Researcher: The target is a DUF2794 domain-containing protein from Alphaproteobacteria, possibly just one domain of it: MAENTHRITPPEPRIAFHKTELQPILDVYGRLVMAGKARDYAIGMHKDVAIFAIFRRHAENPTWRIEKQPHLANMQGQYVVYGQAGQVLRRGRELAQVLRVFDRSRFRVIE

The starting design is a 64-residue minibinder: MSRALKLFKKFYEKYRDKLEGLKKSNFEILYFIFLNLFEQYGGDEEKFEKEVEEFFELFFFAYQ

Computed backbone of the complex, before any changes:
Amino acid sequence: MAENTHRITPPEPRIAFHKTELQPILDVYGRLVMAGKARDYAIGMHKDVAIFAIFRRHAENPTWRIEKQPHLANMQGQYVVYGQAGQVLRRGRELAQVLRVFDRSRFRVIE
Amino acid sequence: MSRALKLFKKFYEKYRDKLEGLKKSNFEILYFIFLNLFEQYGGDEEKFEKEVEEFFELFFFAYQ
């Protein structure tokens, strides 16, 4: 966590999702709500990251976090989805590919 | 007409042009999320209205 020194400078700019990124994210969120797998969301805009958190219930921990981490854009990729335990479910440079972790076919584990 | 539908009609009048500009599938997504917000917040009119407006603004920003 940050140091407890006094701050004398203004807050730094925040990272946010662009409209072109929000469209596919909201498509996913809407489908999860329609399927009964999500009930709430939260948006975070921070110094180093933009976060779209998805909650199944009003809980302290989100079920999924979709993040944009621009400092990794030219490395393993700036987009990531974390699961409830904080594990990386998928990371990459293309948001649409990362969001495929939410595809219906990926959840066909039981029969 | 259910209470949720009556409240949606009020928001429809406020956001008519933007709502009528949505594709049907996007409108269905928005409506389901509206119903979800109503289930969670519909008992507190001021908070419910704030949550709906924040979501609609986000939604229209993304799709407009």
């Amino acid at each position: 966590m940050a140091e407890n020194t006094h701050r004398i400078t203004p807050p730094e700019p925040r990272i946010a999702f662009h409209k072109t990124e929000l469209q596919p994210i909201l498509d996913v969120y809407g489908r999860l709500v329609m399927a009964g797998k999500a009930r709430d969301y939260a948006i975070g805009m921070h110094k180093d990251v933009a976060i779209f958190a998805i909650f199944r219930r009003h809980a302290e921990n989100p079920t999924w976090r979709i993040e944009k981490q621009p400092h990794l854009a030219n490395m393993q990729g700036q987009y990531v989805v974390y699961g409830q335990a904080g594990q990386v479910l998928r990371r990459g440079r293309e948001l649409a590919q990362v969001l495929r972790v939410f595809d219906r076919s990926r959840f066909r584990v039981i029969e | 007409m259910s209470r949720a539908l009556k409240l949606f009609k009020k928001f429809y009048e406020k956001y008519r042009d933007k709502l009528e500009g949505l594709k049907k599938s996007n409108f269905e997504i928005l409506y389901f999320i509206f119903l979800n917000l109503f289930e969670q917040y519909g008992g507190d009119e001021e908070k419910f209205e704030k949550e709906v407006e924040e979501f609609f603004e986000l939604f229209f920003f993304a799709y407009q």

How does it sit?

Modeller: All the structures and changes in binding here are computed, not measured. Binder helix 2 lies against the target's Tyr29, Val33 and Met34 and hydrogen-bonds to its Arg39 and Asp40. Helix 3 covers the target's Leu22, Leu26, Tyr41 and Ile43, with the binder's tail end reaching target Lys19, Gln23 and Asp27.

Researcher: What happens if we swap the binder's Tyr63 to Asn?

Modeller: That is predicted to be strongly deleterious. Tyr63, on helix 3, rests on the target's Gln23 and Leu26 and hydrogen-bonds to Asp27 and the Gln23 backbone. With Asn, no reliable pose emerges. A small polar group probably cannot cover that surface as a ring does.

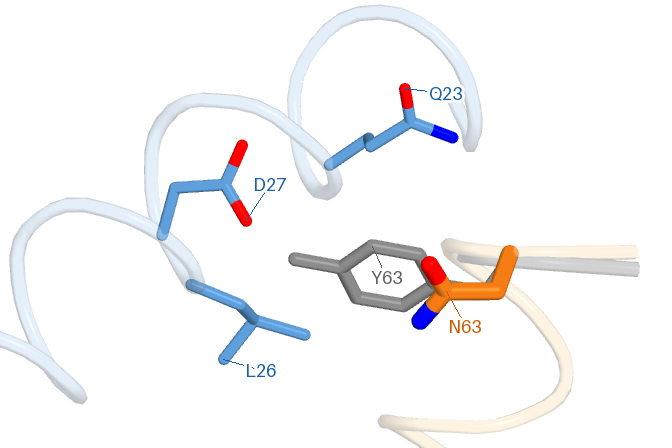
Tyr63 to Asn, laid onto the earlier pose near target Gln23, Leu26 and Asp27, with the old side chain gray, the new one orange and target residues blue. These views use one predicted model apiece and draw its polar contacts as dashes; the discussion ignores those that don't recur across predictions.

Researcher: And Phe32 to His with Gln64 to Ile?

Modeller: The pair is predicted to be very deleterious, and the binding mode becomes uncertain. Phe32 on helix 2 had leaned on target Met34, and the terminal Gln64 had a backbone hydrogen bond to target Lys19. His may be too polar for methionine, but either swap could be responsible.

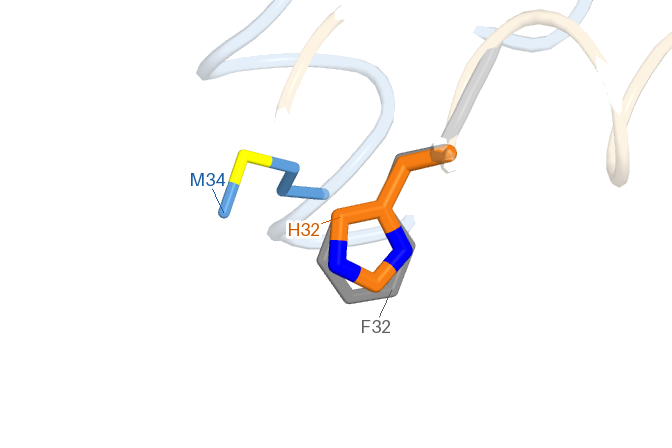
Phe32 to His, superimposed on the earlier pose beside target Met34.

Researcher: What about Phe61 to Asp?

Modeller: A strongly deleterious effect is predicted. Phe61, on helix 3, lies against the target's Lys19 and Leu22, while the Asp design has no dependable placement. Lysine might seem to invite an acid, but its hydrocarbon stem and the leucine apparently want a ring.

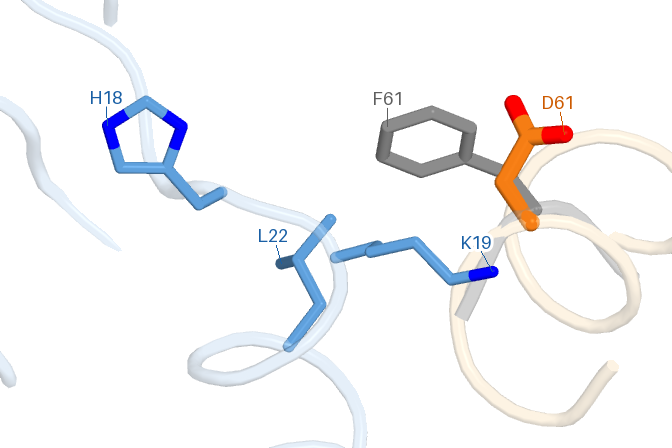
Phe61 to Asp, overlaid on the earlier pose by target His18, Lys19 and Leu22.

Researcher: Phe61 to Tyr?

Modeller: This swap is predicted to be strongly beneficial, and the design becomes the running best. Tyr keeps the packing on target Lys19 and Leu22, and binder Phe55 picks up target Tyr29. The hydroxyl has no evident partner, so the contacts hardly explain the size of the gain.

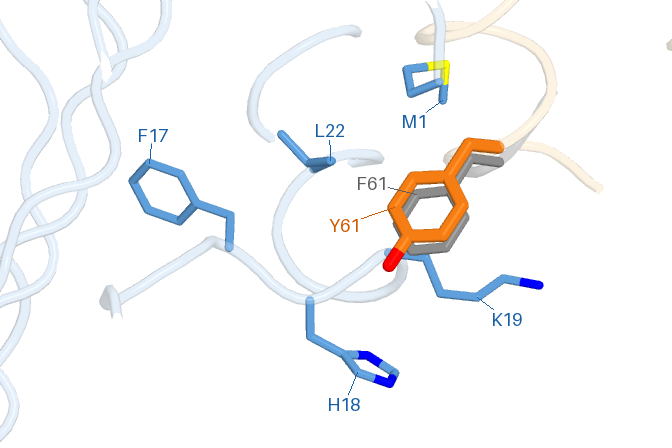
Phe61 to Tyr with target His18, Lys19 and Leu22.

Researcher: From there, how about Glu39 to Arg, Tyr61 to Phe and Ala62 to Val?

Modeller: Together they are predicted to be deleterious. Binder Glu39 on helix 2 now only grazes target Arg39, and Arg puts like charges side by side. On helix 3, Phe61 holds target Lys19 but loses Leu22, as does binder Leu58, while Val62 extends from target Leu22 to Gln23 and Leu26. Repulsion and undoing the Tyr61 swap are both plausible costs.

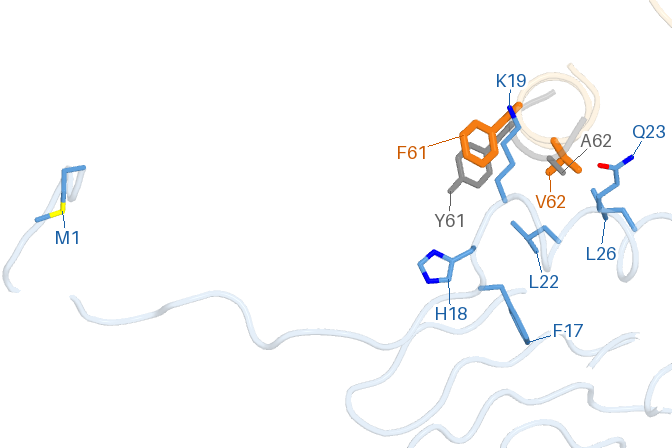
Ala62 to Val and Tyr61 to Phe near target Lys19, Leu22, Gln23 and Leu26.

Researcher: Gln40 to Tyr with Phe59 to Leu?

Modeller: The prediction is strongly deleterious. On helix 2, Gln40 packs against target Arg39 and hydrogen-bonds to its backbone, whereas Tyr only meets target His58. Position 59 on helix 3 skims target Leu26 either way. Binder Ile29 gains target Asp27, but binder Leu58 leaves target Leu22 and Tyr63 loses a bond to the Asp27 backbone. Losing the amide may matter, though it isn't isolated.

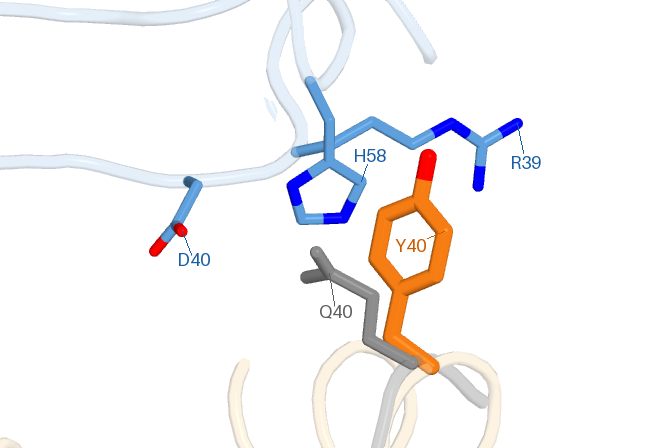
Gln40 to Tyr among target Arg39, Asp40 and His58.

Researcher: What does Leu58 to Asn do?

Modeller: It is predicted to be highly deleterious. Leu58 projects from helix 3 into a hydrophobic patch formed by the target's Leu22, Leu26, Tyr41 and Ile43. Asn yields no trustworthy pose, probably because burying an amide among greasy side chains is costly.

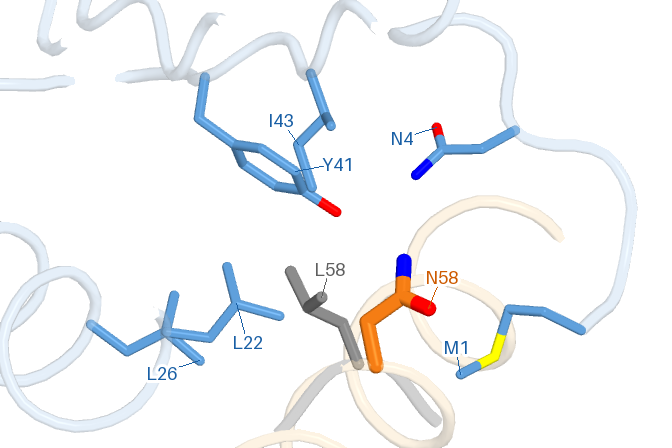
Leu58 to Asn, placed on the earlier pose amid target Leu22, Leu26, Tyr41 and Ile43.

Researcher: Suppose we combine Ile33 to Val, Asn36 to Trp and Tyr63 to His.

Modeller: That design is predicted to be strongly deleterious. On helix 2, position 33 slips off target Tyr29 and just brushes Gly30. Trp36 stays on target Val33, but binder positions 36 and 40 both lose their bonds to the target's Arg39 backbone. His63 keeps only the packing on target Gln23, giving up Leu26 and its hydrogen bonds. With both helices loosened, no single swap takes the blame.

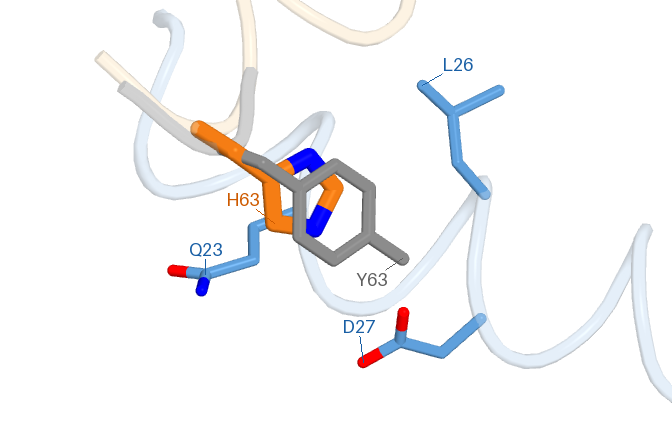
Tyr63 to His beside target Gln23, Leu26 and Asp27.

Researcher: And Tyr61 to Glu?

Modeller: Again the predicted effect is strongly deleterious. The ring against target Lys19 and Leu22 is gone, and no convincing pose remains. Glu reaches farther than Asp yet fares similarly, suggesting that a charge cannot replace this packing.

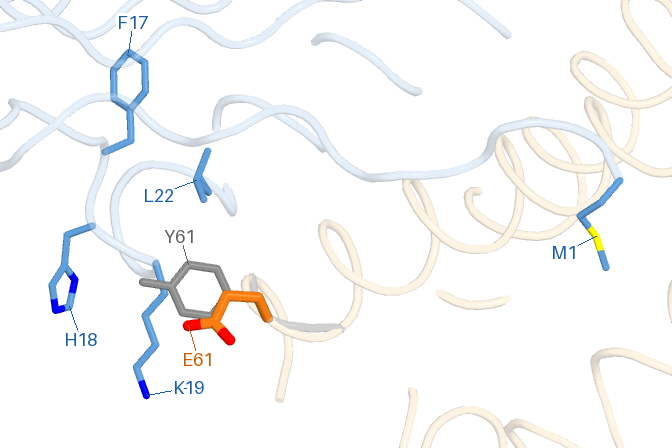
Tyr61 to Glu near target His18, Lys19 and Leu22.

Researcher: What of Tyr41 to Trp, Glu54 to Asp and Tyr61 to Trp?

Modeller: These are predicted to be neutral overall, so the running best stands. Binder position 41 on helix 2 gives up hydrogen bonds to target Asp40 and His58, while position 54 on helix 3 stays marginal to target Tyr41. Binder Leu58 loses target Leu22, and Tyr63 its bond to the target's Asp27 backbone. Trp61 still covers target Lys19 and Leu22, so another aromatic seems acceptable there.

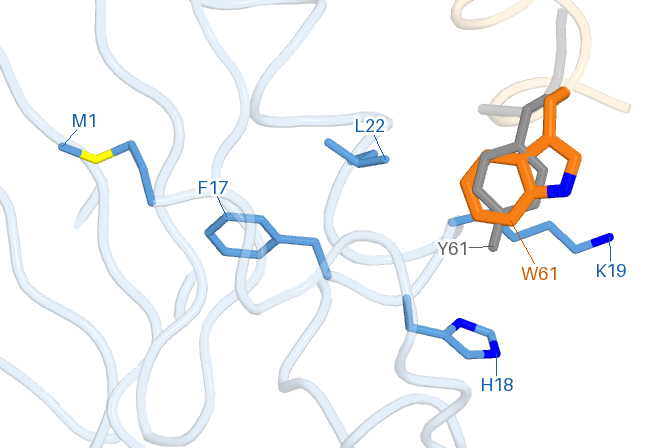
Tyr61 to Trp with target His18, Lys19 and Leu22.

Researcher: Gly21 to Lys with Tyr41 to His?

Modeller: The prediction is neutral, and neither is kept. Position 21 on helix 1 has no lasting target contact before or after. His41 drops the bonds to target Asp40 and His58, so those look dispensable.

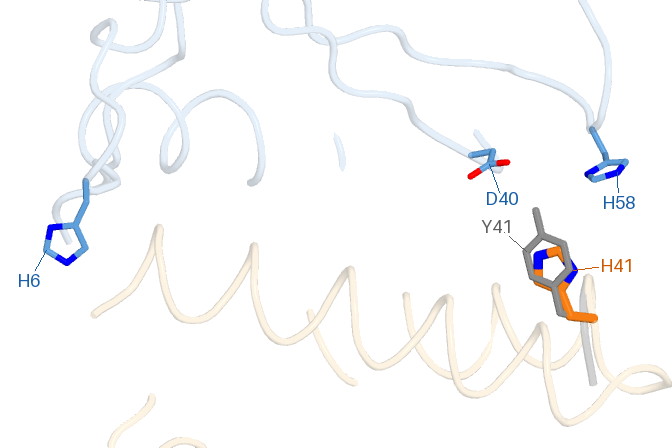
Tyr41 to His near target Asp40 and His58.

Researcher: How do Phe32 to Tyr, Glu57 to Val and Phe59 to Pro fare?

Modeller: They are predicted to be severely deleterious, with no credible pose. Phe32 had packed on target Met34, Glu57 had no stable contact, and Phe59 scarcely reached target Leu26. Proline lacks a backbone NH and could disrupt helix 3, so this doesn't show that Tyr32 alone would be harmful.

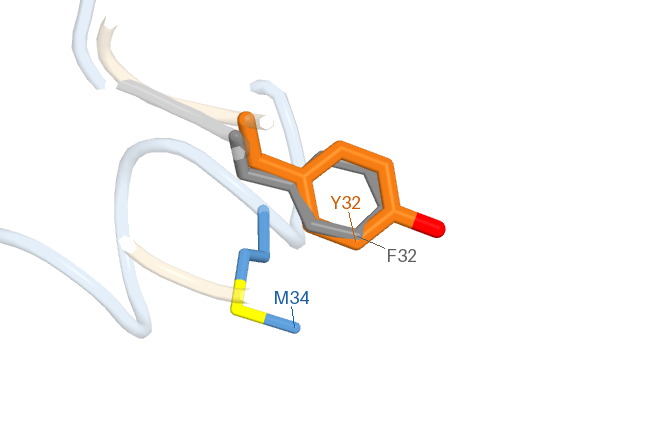
Phe32 to Tyr, laid over the earlier pose next to target Met34.

Researcher: Phe55 to Lys?

Modeller: That comes out neutral in the prediction and isn't kept. Phe55 on helix 3 contacts the target's Leu26, Tyr29 and Tyr41. Lys retains only Tyr41, adding a bond to its backbone and a salt bridge to target Asp40. Binder Ile29 and Phe59 gain packing, but Asn36 and Gln40 lose contacts around target Val33 and Arg39, and binder Glu51 sits near Asp40's like charge. Gains and losses seem to cancel.

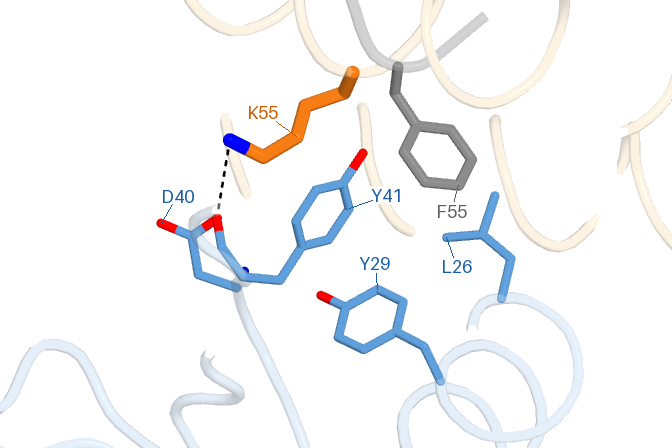
Phe55 to Lys among target Leu26, Tyr29, Asp40 and Tyr41.

Researcher: Tyr61 to Glu together with Ala62 to Phe?

Modeller: A large deleterious change is predicted, and the pose is unresolved. Both positions had rested on target Leu22, with Tyr61 also on Lys19. Glu61 alone already has this effect, so we learn only that Phe62 doesn't rescue it.

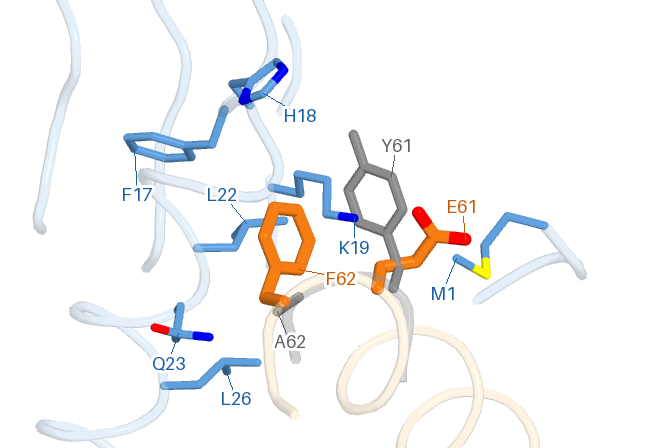
Ala62 to Phe and Tyr61 to Glu, set on the earlier pose by target Lys19, Leu22, Gln23 and Leu26.

Researcher: What about Ile33 to Val with Glu51 to Arg?

Modeller: The pair is predicted to be beneficial, and both join Tyr61 in the running best. Binder Val33 keeps target Tyr29 and adds the target's own Val33. On helix 3, Glu51 had no persistent contact, whereas Arg forms a salt bridge with target Asp40. Binder Ile29 also gains target Gly30, and Gln64 packs on target Lys19. Matching the charge is an appealing explanation, but the credit can't be divided.

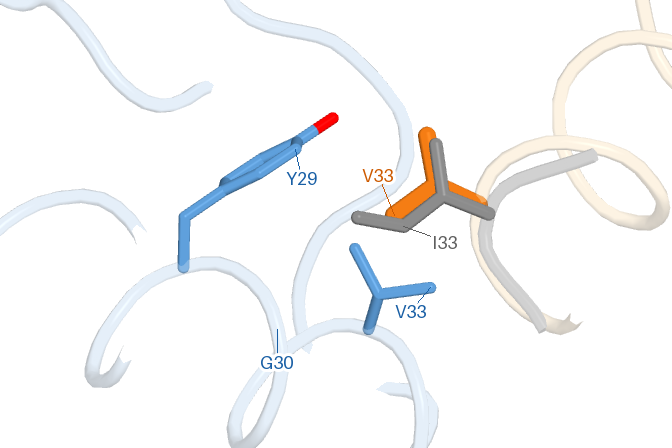
Ile33 to Val against target Tyr29, Gly30 and Val33.

Researcher: And Glu28 to Lys, Gln40 to Asn and Tyr63 to Phe?

Modeller: This combination is predicted to be beneficial, and all three are carried forward. On helix 2, Lys28 packs on target Met34, which Glu hardly reached. Asn40 keeps the bond to the target's Arg39 backbone and the packing on His58, though it loses Arg39 packing and the His58 bond. Binder Gln64 stops packing on target Lys19. Phe63 sheds its hydrogen bonds but still covers target Gln23 and Leu26, suggesting that the hydrophobic ring matters more than the hydroxyl. Which swap drives the gain is unclear.

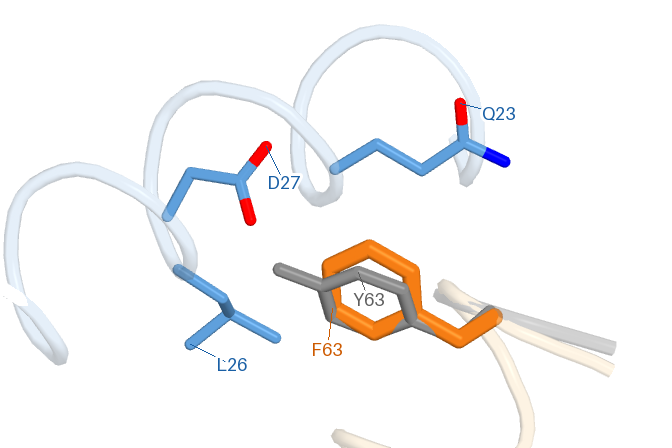
Tyr63 to Phe with target Gln23, Leu26 and Asp27.

Researcher: Which design is best overall?

Modeller: That one, with Lys28, Val33, Asn40, Arg51, Tyr61 and Phe63. It has a confidently modelled interface and is predicted to bind far better than the start: MSRALKLFKKFYEKYRDKLEGLKKSNFKILYFVFLNLFENYGGDEEKFEKRVEEFFELFFYAFQ

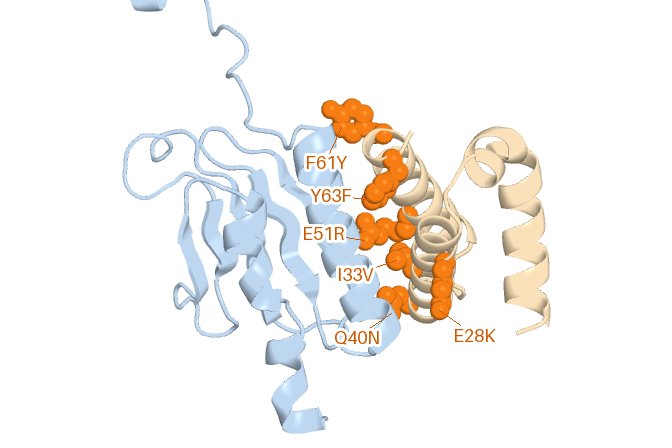
The final complex, with the target pale blue, the binder pale orange and side chains that differ from the start as orange spheres.

Researcher: So what does this target want from a binder?

Modeller: The predictions favor hydrophobic cover from helix 3: Leu58 in the patch around target Leu22, Leu26 and Ile43, an aromatic at 61, preferably Tyr, on target Lys19 and Leu22, and Phe or Tyr at 63 on target Gln23 and Leu26.

More tentatively, since those swaps came in groups, they favor binder Phe32 and Lys28 against target Met34, a compact hydrophobe at 33, amides at 36 and 40 to bond with the backbone around target Arg39, and Arg51 facing target Asp40. Binder positions 41 and 55 appear more forgiving.

They weigh most clearly against acids at 61 and Asn at 58 or 63, and possibly against proline within helix 3 or a positive charge facing target Arg39.